Student: Here is the target, a PilZ domain-containing protein from Clostridium: MIENFLDKKATILKKEKRANKRYKYDYNFKIESVNLKEINLDVLGVNISTNGIAFISNISFEKGDMLSIAFKFNNVTIPAIIKVQHVNICDTGFFVGGEFIAMQNMYREVLKRGCETFSVK

And here is the starting design, a 90-residue minibinder: SDLDITIEIEPVEDENEEDEDNKIYLIDIDIVRKGKGSVKAVIPVTKGISEDELLSRFLNLFNNRIPSVFTPSDEVIKDIVKEVYKIIKQ

This is the structural model for those sequences.
């Protein structure tokens, strides 16, 4: 749905649900390294999918940064490498989205099955 | 006006959340100023947010995080918040 108002001062859209959905993930997790440099930074999760994870950080990143992370999902701590796809300003820090580029198959299955559970009513 | 503001309100799926007020929306803000560039921002909120708190979130973002060259007037911000609030509460 597209709405214009205020004599075209702003365009406001409500985005419809998609087949490749993002699910609520509001747990803290650790970034262990950035581009192979150890930092051990705690960040606040926002959403997750089978392909990626988004979070809020006090520090910024650049698109293409490679982050080594460990996050809790369904009582399992999953180690993964994400590649930063976008960084947006947020009122409480930086909103960062990353794509999973390395994860062991056993953990990919945990994530896949968990996300399928979100899709089933 | 030379500001082109686009706001997309995106739901985050939460099939396990029984309280509707705890559902999360991402308010994606894209601001383009002709000749100056663009800024992208995000405000994550719950559906249960009050209009006053939503306004506070927007004002804080624009006053403290976004360069003034990309910031509309307070009047425009208030009008945007009213429309965003209305959509979130649908």
């Amino acid at each position: 749905m597209i709405e214009n108002f205020l004599d075209k001062k702003a365009t406001i859209l409500k985005k419809e649900k998609r087949a490749n959905k993002r699910y609520k993930y509001d747990y803290n997790f650790k970034i262990e390294s950035v581009n192979l440099k150890e930092i051990n930074l705690d960040v606040l999760g926002v959403n997750i999918s089978t392909n990626g994870i988004a979070f809020i950080s006090n520090i910024s990143f650049e698109k293409g940064d490679m982050l080594s992370i460990a996050f809790k999902f369904n009582n399992v701590t999953i180690p993964a490498i994400i590649k930063v796809q976008h960084v947006n300003i947020c009122d409480t820090g930086f909103f960062v989205g990353g794509e999973f580029i390395a994860m062991q198959n056993m953990y990919r299955e945990v994530l896949k099955r968990g996300c399928e559970t979100f899709s089933v009513k | 006006s030379d500001l082109d503001i686009t706001i997309e309100i995106e739901p985050v799926e939460d099939e396990n959340e029984e309280d509707e007020d705890n559902k999360i929306y991402l308010i994606d803000i894209d601001i383009v100023r002709k000749g100056k560039g663009s800024v992208k921002a995000v405000i994550p909120v719950t559906k249960g947010i009050s209009e006053d708190e939503l306004l506070s979130r927007f004002l804080n973002l624009f006053n403290n995080r976004i360069p003034s060259v990309f910031t509309p007037s307070d009047e425009v911000i208030k009008d945007i918040v009213k429309e965003v609030y209305k959509i979130i509460k649908q």

How does it sit on the target?

Tutor: The structures here are modeled, so every effect on binding is a prediction, not a measurement. The binder's first strand pairs, backbone to backbone, with target T11, L13 and K15, while its second helix covers target A10 and I12. The loop after that strand runs along target R22, Y23 and K24. The binder's third strand pairs with target I89, its second touches target F95, and its first helix meets the target loop from C90 to G93.

Student: What about I9W+P44L+L61K? Binder I9 pairs with target L13 and K15, P44 touches target C90, and L61 lies against target C90 and D91.

Tutor: This variant scores about level with the start, which stays. The pose shifts: W9 lies along target K14 to E16, L44 meets target V46, and K61 only grazes target D91. The strand pairing rearranges, so gains may offset losses.

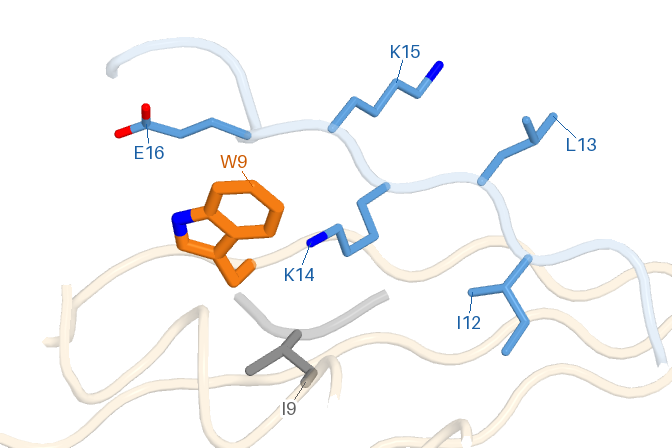
I9W beside target K14, K15 and E16, with the old side chain gray, the new one orange and target residues blue. In every panel, a dashed line is a polar contact in that particular model; the text counts only contacts that most of the models share.

Student: And V12Y+R57N+L61Y? Loop residue V12 rests on target Y23 and K24; in the first helix, R57 forms a salt bridge with target D91, which L61 also touches.

Tutor: It is far inferior by the score and is dropped. No reliable pose emerges. Crowding by the tyrosines or loss of the charge pair could be responsible, but these cannot be separated.

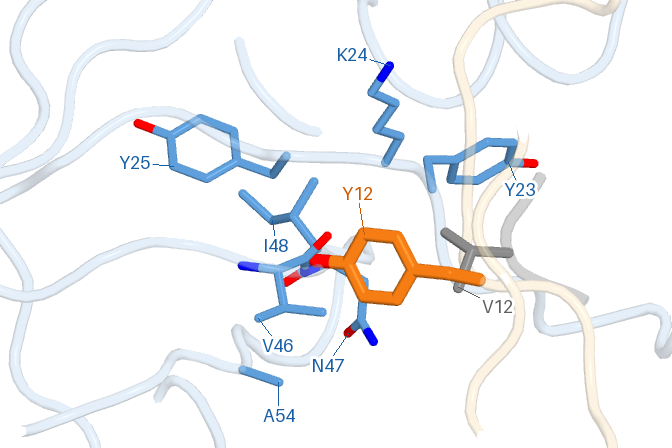
V12Y laid onto the earlier design's pose, near target Y23, K24 and V46.

Student: What does N22A do, at a loop position that just brushes target K24?

Tutor: The score is essentially unchanged, so the start stands. Alanine also just brushes that lysine, suggesting the asparagine side chain contributes little.

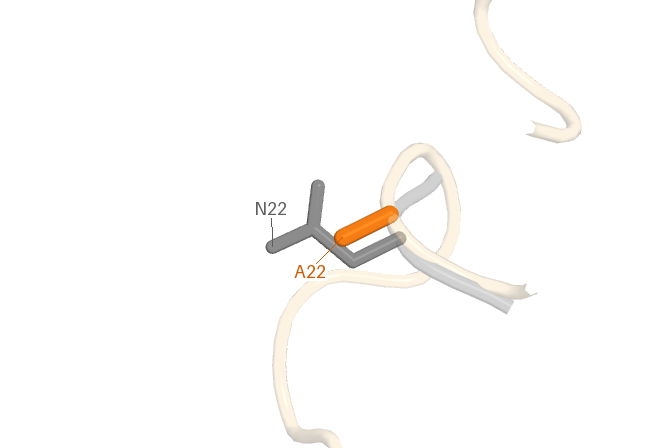
N22A, with no target residue close enough to draw.

Student: How about P11V+V42A+L61Y? P11 grazes target K15, third-strand V42 pairs with target I89 and touches N88 and F95, and binder L61 meets target C90 and D91.

Tutor: By the score this is far inferior, and it is not kept. Its placement is too uncertain to read contacts. Both variants containing L61Y fare badly, which casts suspicion on that change without isolating it.

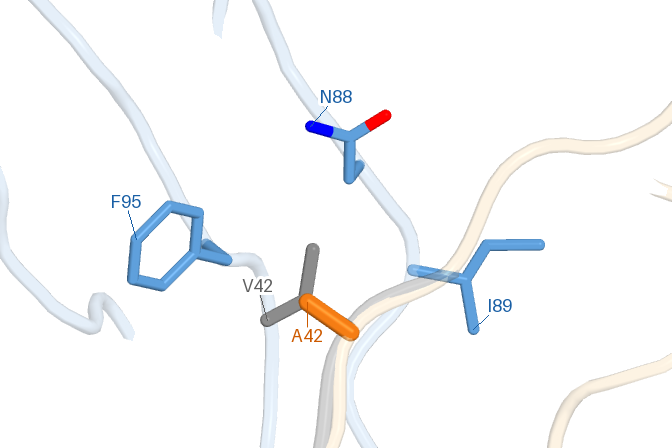
V42A laid onto the earlier design's pose, beside target N88, I89 and F95.

Student: What of E13D? This loop glutamate bonds through its backbone to target R22 and K24, touches K21 and Y23, and pairs with the charge of target K17.

Tutor: It roughly ties with the start and is set aside. The shorter aspartate gives up target K21 but keeps the salt bridge, backbone bonds and Y23 contact, so the extra length seems unnecessary.

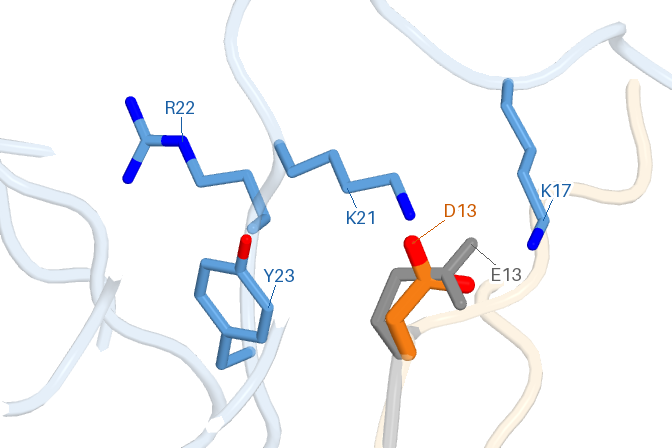
E13D among target K17, K21, R22 and Y23.

Student: And V12D+I24Q+K40I? V12 touches target Y23 and K24, second-strand I24 leans on that same lysine, and binder K40 pairs with the backbone of target I89.

Tutor: The variant is far inferior by the score, with no dependable pose, and the start remains. Making two hydrophobic contacts polar may undermine packing around target K24, though K40I could also contribute.

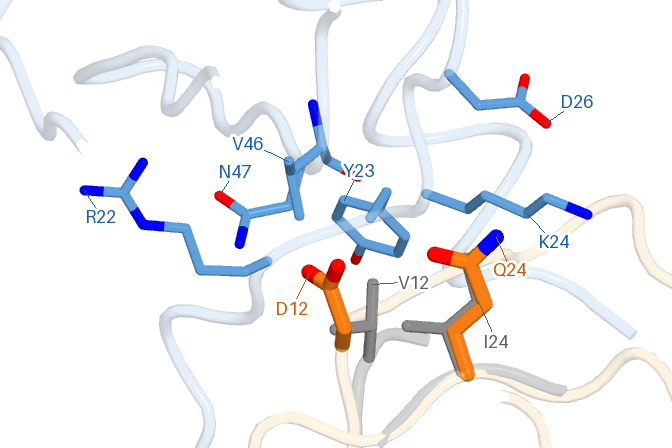
V12D and I24Q laid onto the earlier design's pose, near target Y23, K24 and V46.

Student: What happens with R65K? This first-helix arginine touches target I89 and hydrogen-bonds to the backbone of target C90 and G93.

Tutor: The score hardly moves, and the change is not adopted. Lysine lies against target I89 and D91 without those hydrogen bonds, which suggests they are dispensable.

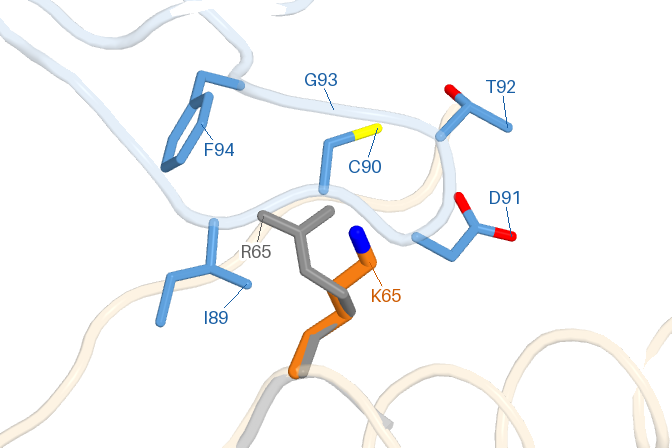
R65K beside target I89, C90, D91 and G93.

Student: How does E15P+I24L+E83V fare? Loop residue E15 touches target F118, I24 touches target K24, and second-helix E83 sits on target I12.

Tutor: It is far superior by the score and becomes the best design so far. P15 meets target F118 and K121, L24 stays on target K24, and V83 covers target L6 and I12. Nonpolar side chains probably suit these hydrophobic spots better than glutamates, and proline may steady the loop, but no single change can take the credit.

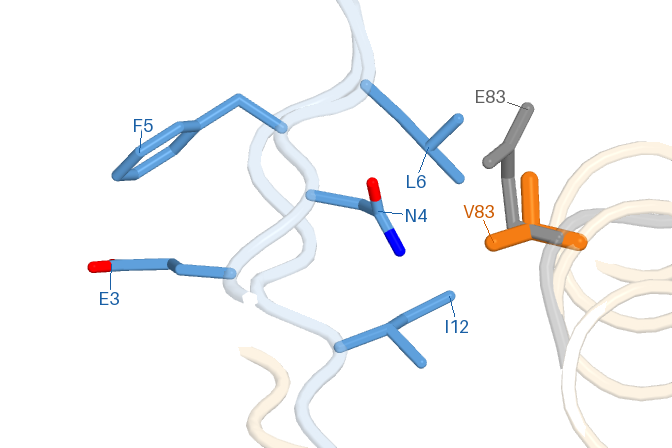
E83V near target F5, L6 and I12.

Student: From there, what about S1D+E13Y+V42Y? S1 has no lasting contact, E13 lies along target R22 to K24, and V42 touches target N88 and F95.

Tutor: That comes out far inferior by the score and is discarded. D1 stays free, Y13 adds a hydrogen bond to the backbone of target F118, and Y42 keeps valine's partners. However, binder K40 loses its pairing with target I89, so a bulky residue at 42 may disturb the strand.

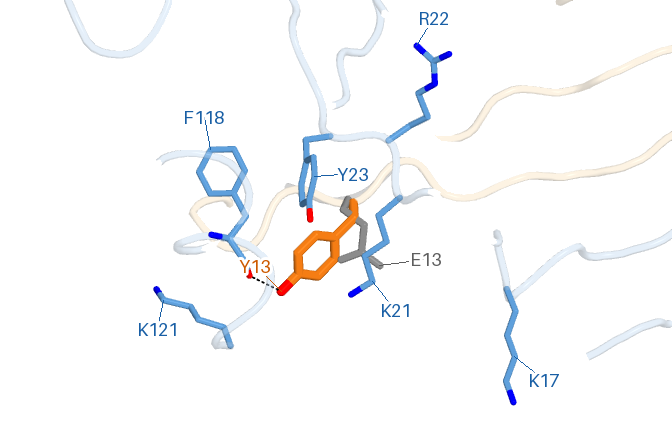
E13Y near target K21, Y23 and F118.

Student: And V42T alone, at that position against target N88 and F95?

Tutor: This one is superior by the score and is carried forward. Threonine keeps the backbone pairing with target I89 and the contact with F95, and adds a hydrogen bond to N88. It has nearly valine's shape with a hydroxyl replacing a methyl, which likely suits this partly polar site.

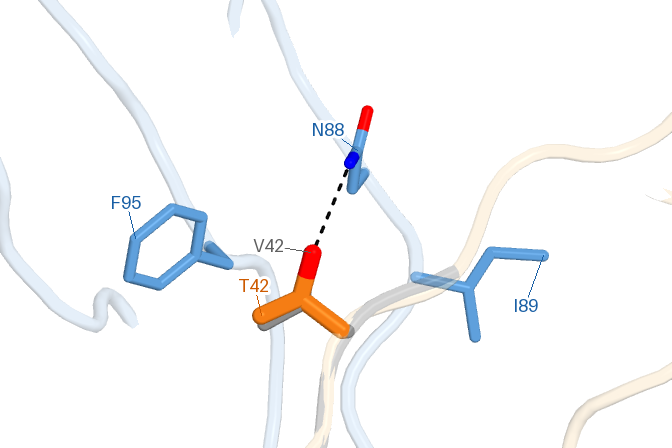
V42T beside target N88, I89 and F95.

Student: What about E13W+R57N+V83N? E13 contacts target K17 and R22 to K24, R57 pairs with the charge of target D91, and V83 covers target I12.

Tutor: The score puts it far inferior to the best design so far, which stays. With no trustworthy pose, the cause is uncertain. A polar residue over target I12 is one candidate, tryptophan's bulk another, and R57N again appears in a poor variant.

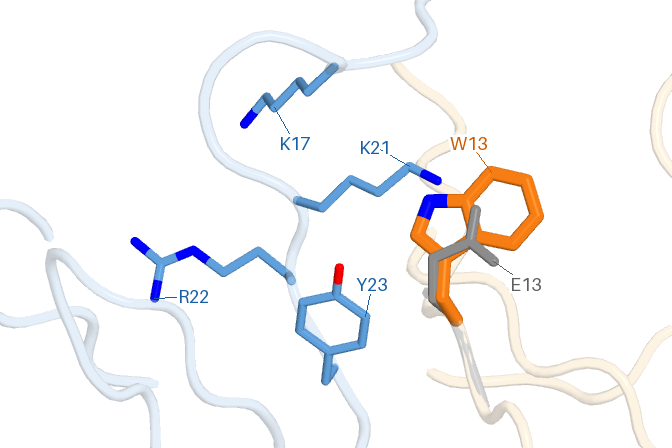
E13W with target K17, K21, R22 and Y23.

Student: And I7L+I9L+D14Y? Both isoleucines pair with the target backbone, I7 also touches target I12, and loop residue D14 forms a salt bridge with target K24.

Tutor: It is inferior by the score and is left behind. The leucines preserve the pairing, Y14 rests on target K24 without a charge pair, and binder V84 loses target I12. Leucine favors strands less than the beta-branched isoleucine, which may be part of the cost.

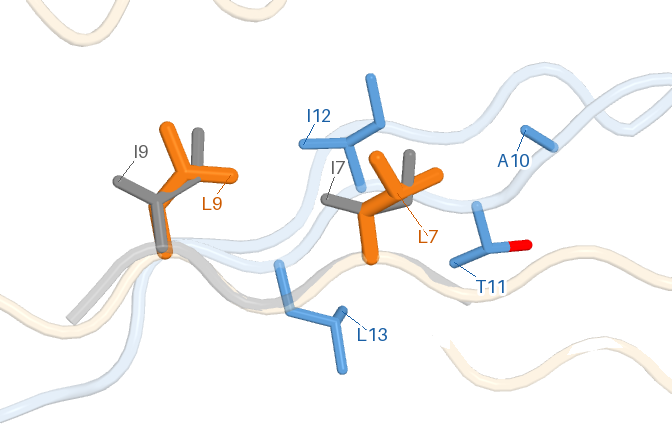
I7L and I9L along target T11, I12 and L13.

Student: Does N16D matter? That loop asparagine has no consistent partner on the target.

Tutor: It makes no real difference to the score, so N16 stays. The aspartate forms a salt bridge with target K121, but such a pair may gain little over contact with water.

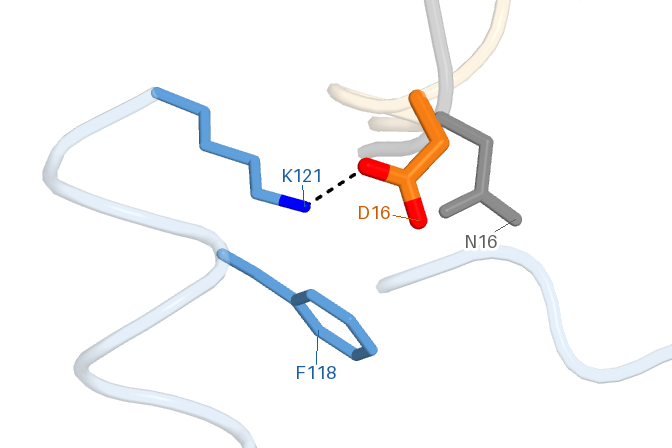
N16D near target F118 and K121.

Student: How about E13L+N22W+R65S? E13 contacts target K17 and R22 to K24, binder N22 bonds through its backbone to target K24, and R65 bonds to target C90 and G93.

Tutor: The result is about even, and nothing is carried forward. L13 loses the salt bridge to target K17 but touches K21 and Y23, and both loop positions keep their backbone bonds. S65 scarcely reaches the target. The loop's backbone bonds may count for more than these side chains.

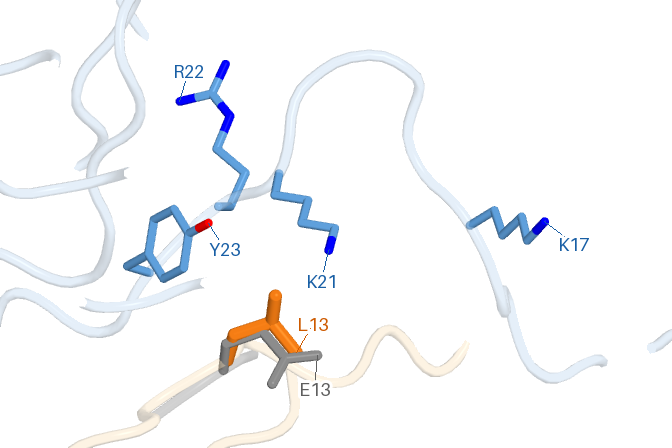
E13L beside target K17, K21 and Y23.

Student: And N22E+D28Q+T42I? N22 bonds to target K24, second-strand D28 grazes target N88, and T42 hydrogen-bonds to that asparagine.

Tutor: By the score the variant is inferior, so it is passed over. E22 gains a salt bridge with target K24, and Q28 skims target K15. I42 touches target N88 and F95 but lacks the side-chain hydrogen bond, a plausible cause given what V42T does alone.

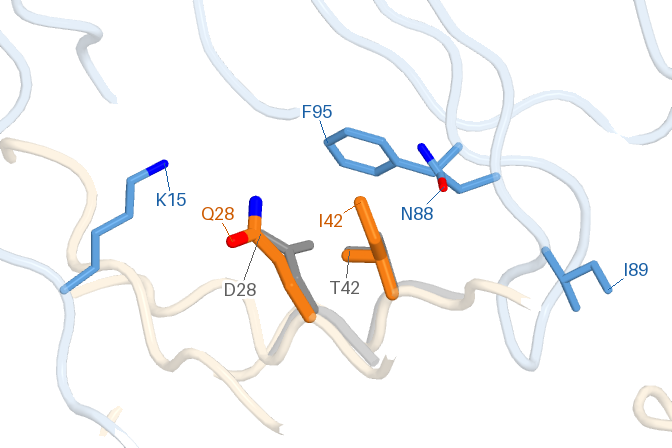
T42I and D28Q with target K15, N88, I89 and F95.

Student: What does D14S do, where the aspartate has a salt bridge with target K24?

Tutor: It is superior by the score, making this the best design so far. Serine simply rests against that lysine, and the contacts do not explain the gain. Perhaps a small neutral residue eases repulsion within the binder's very acidic loop.

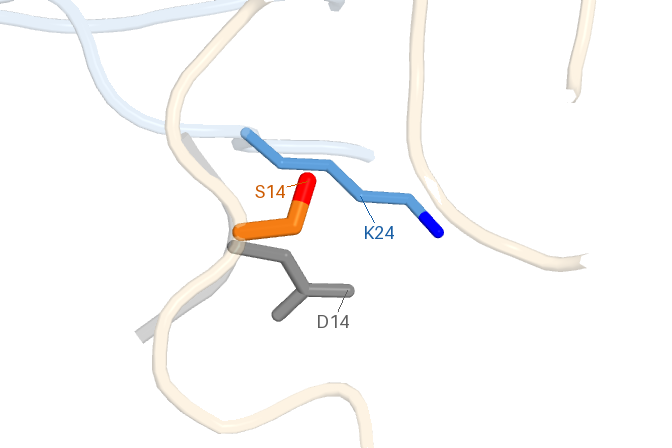
D14S beside target K24.

Student: And I7F? That isoleucine pairs with target T11 and L13 and lies against I12.

Tutor: Phenylalanine is inferior by the score, so I7 stays. It keeps the same partners, while the binder's second helix gains target F5 and loses K9. The ring may nudge that helix, and, like leucine, it lacks beta branching.

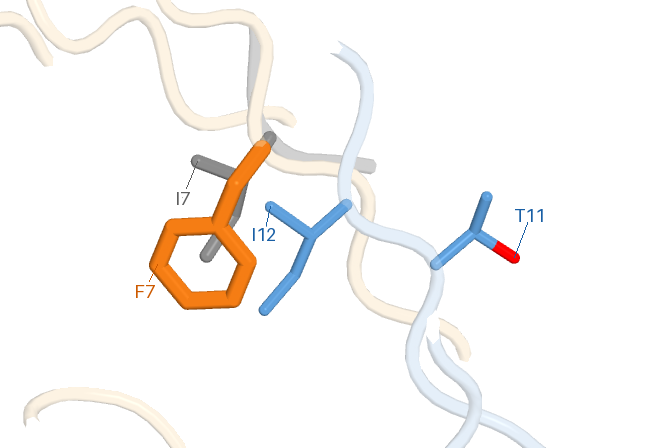
I7F beside target T11 and I12.

Student: What about E13D+N16D+N22D? E13 lies along target R22 to K24, N16 brushes target F118 and K121, and binder N22 bonds to target K24.

Tutor: It scores on a par with the best design so far and does not replace it. D13 keeps target Y23 and K24 but loses the bond to R22; binder D16 has no stable partner, and D22 keeps its backbone bond. Extra negative charge here seems to bring nothing.

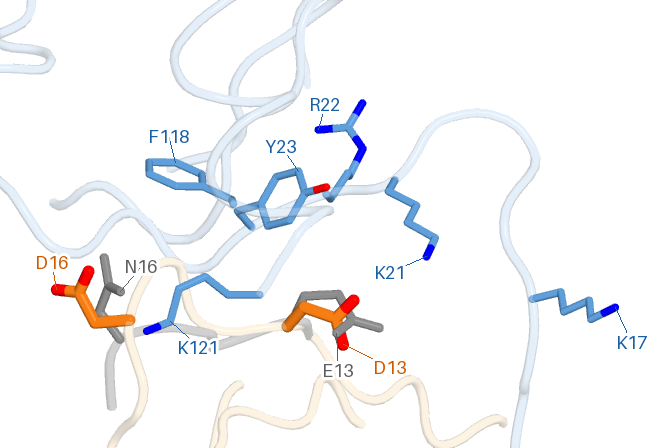
E13D and N16D with target R22, Y23, F118 and K121.

Student: And D79S, at a second-helix position that only skims target K9?

Tutor: The score is much the same, and D79 is retained. Serine makes no lasting contact and nearby contacts reshuffle, as might be expected at the edge of an interface.

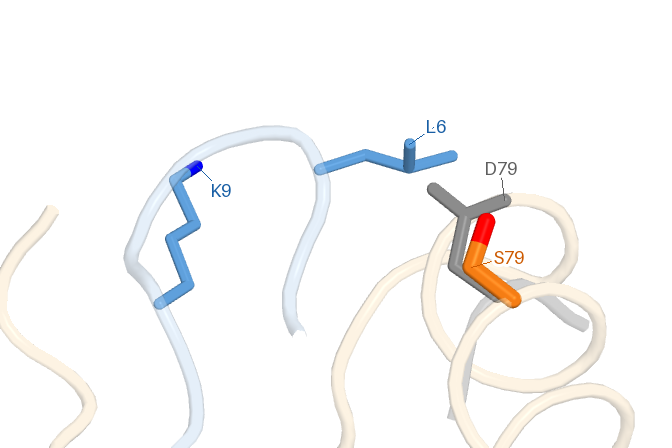
D79S near target L6 and K9.

Student: Which design is best overall?

Tutor: The one carrying D14S+E15P+I24L+V42T+E83V. It is far superior to the start by the score, and its interface is predicted with confidence.

Its sequence is: SDLDITIEIEPVESPNEEDEDNKLYLIDIDIVRKGKGSVKATIPVTKGISEDELLSRFLNLFNNRIPSVFTPSDEVIKDIVKVVYKIIKQ

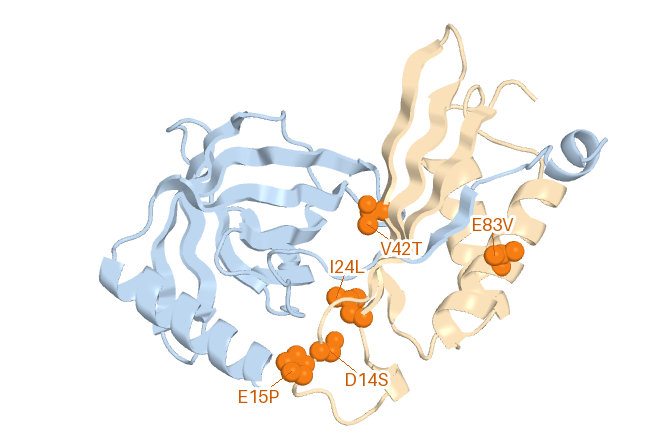
The whole final complex, with the target pale blue, the binder pale orange and side chains that differ from the start as orange spheres.

Student: So what does this target want from a binder?

Tutor: The predictions favor backbone pairing at three places: binder 5 to 9 with target T11 to K15, binder 13 with target R22 and K24, and binder 40 and 42 with target I89. Single changes support isoleucine at 7 against target I12, threonine at 42 to serve both target N88 and F95, and a small neutral serine at 14. As a group, nonpolar residues are favored at 15, 24 and 83, facing target F118, K24 and I12 respectively. Binder positions 13, 16, 22, 65 and 79 tolerate at least some substitutions, and added salt bridges bring no evident benefit.

The predictions argue against phenylalanine at 7. Less certainly, since the evidence comes from combined changes, they discourage larger residues or alanine at 42, tyrosine at 61, polar residues at 24 or 83, replacing binder V12, and removing the salt bridge between binder R57 and target D91.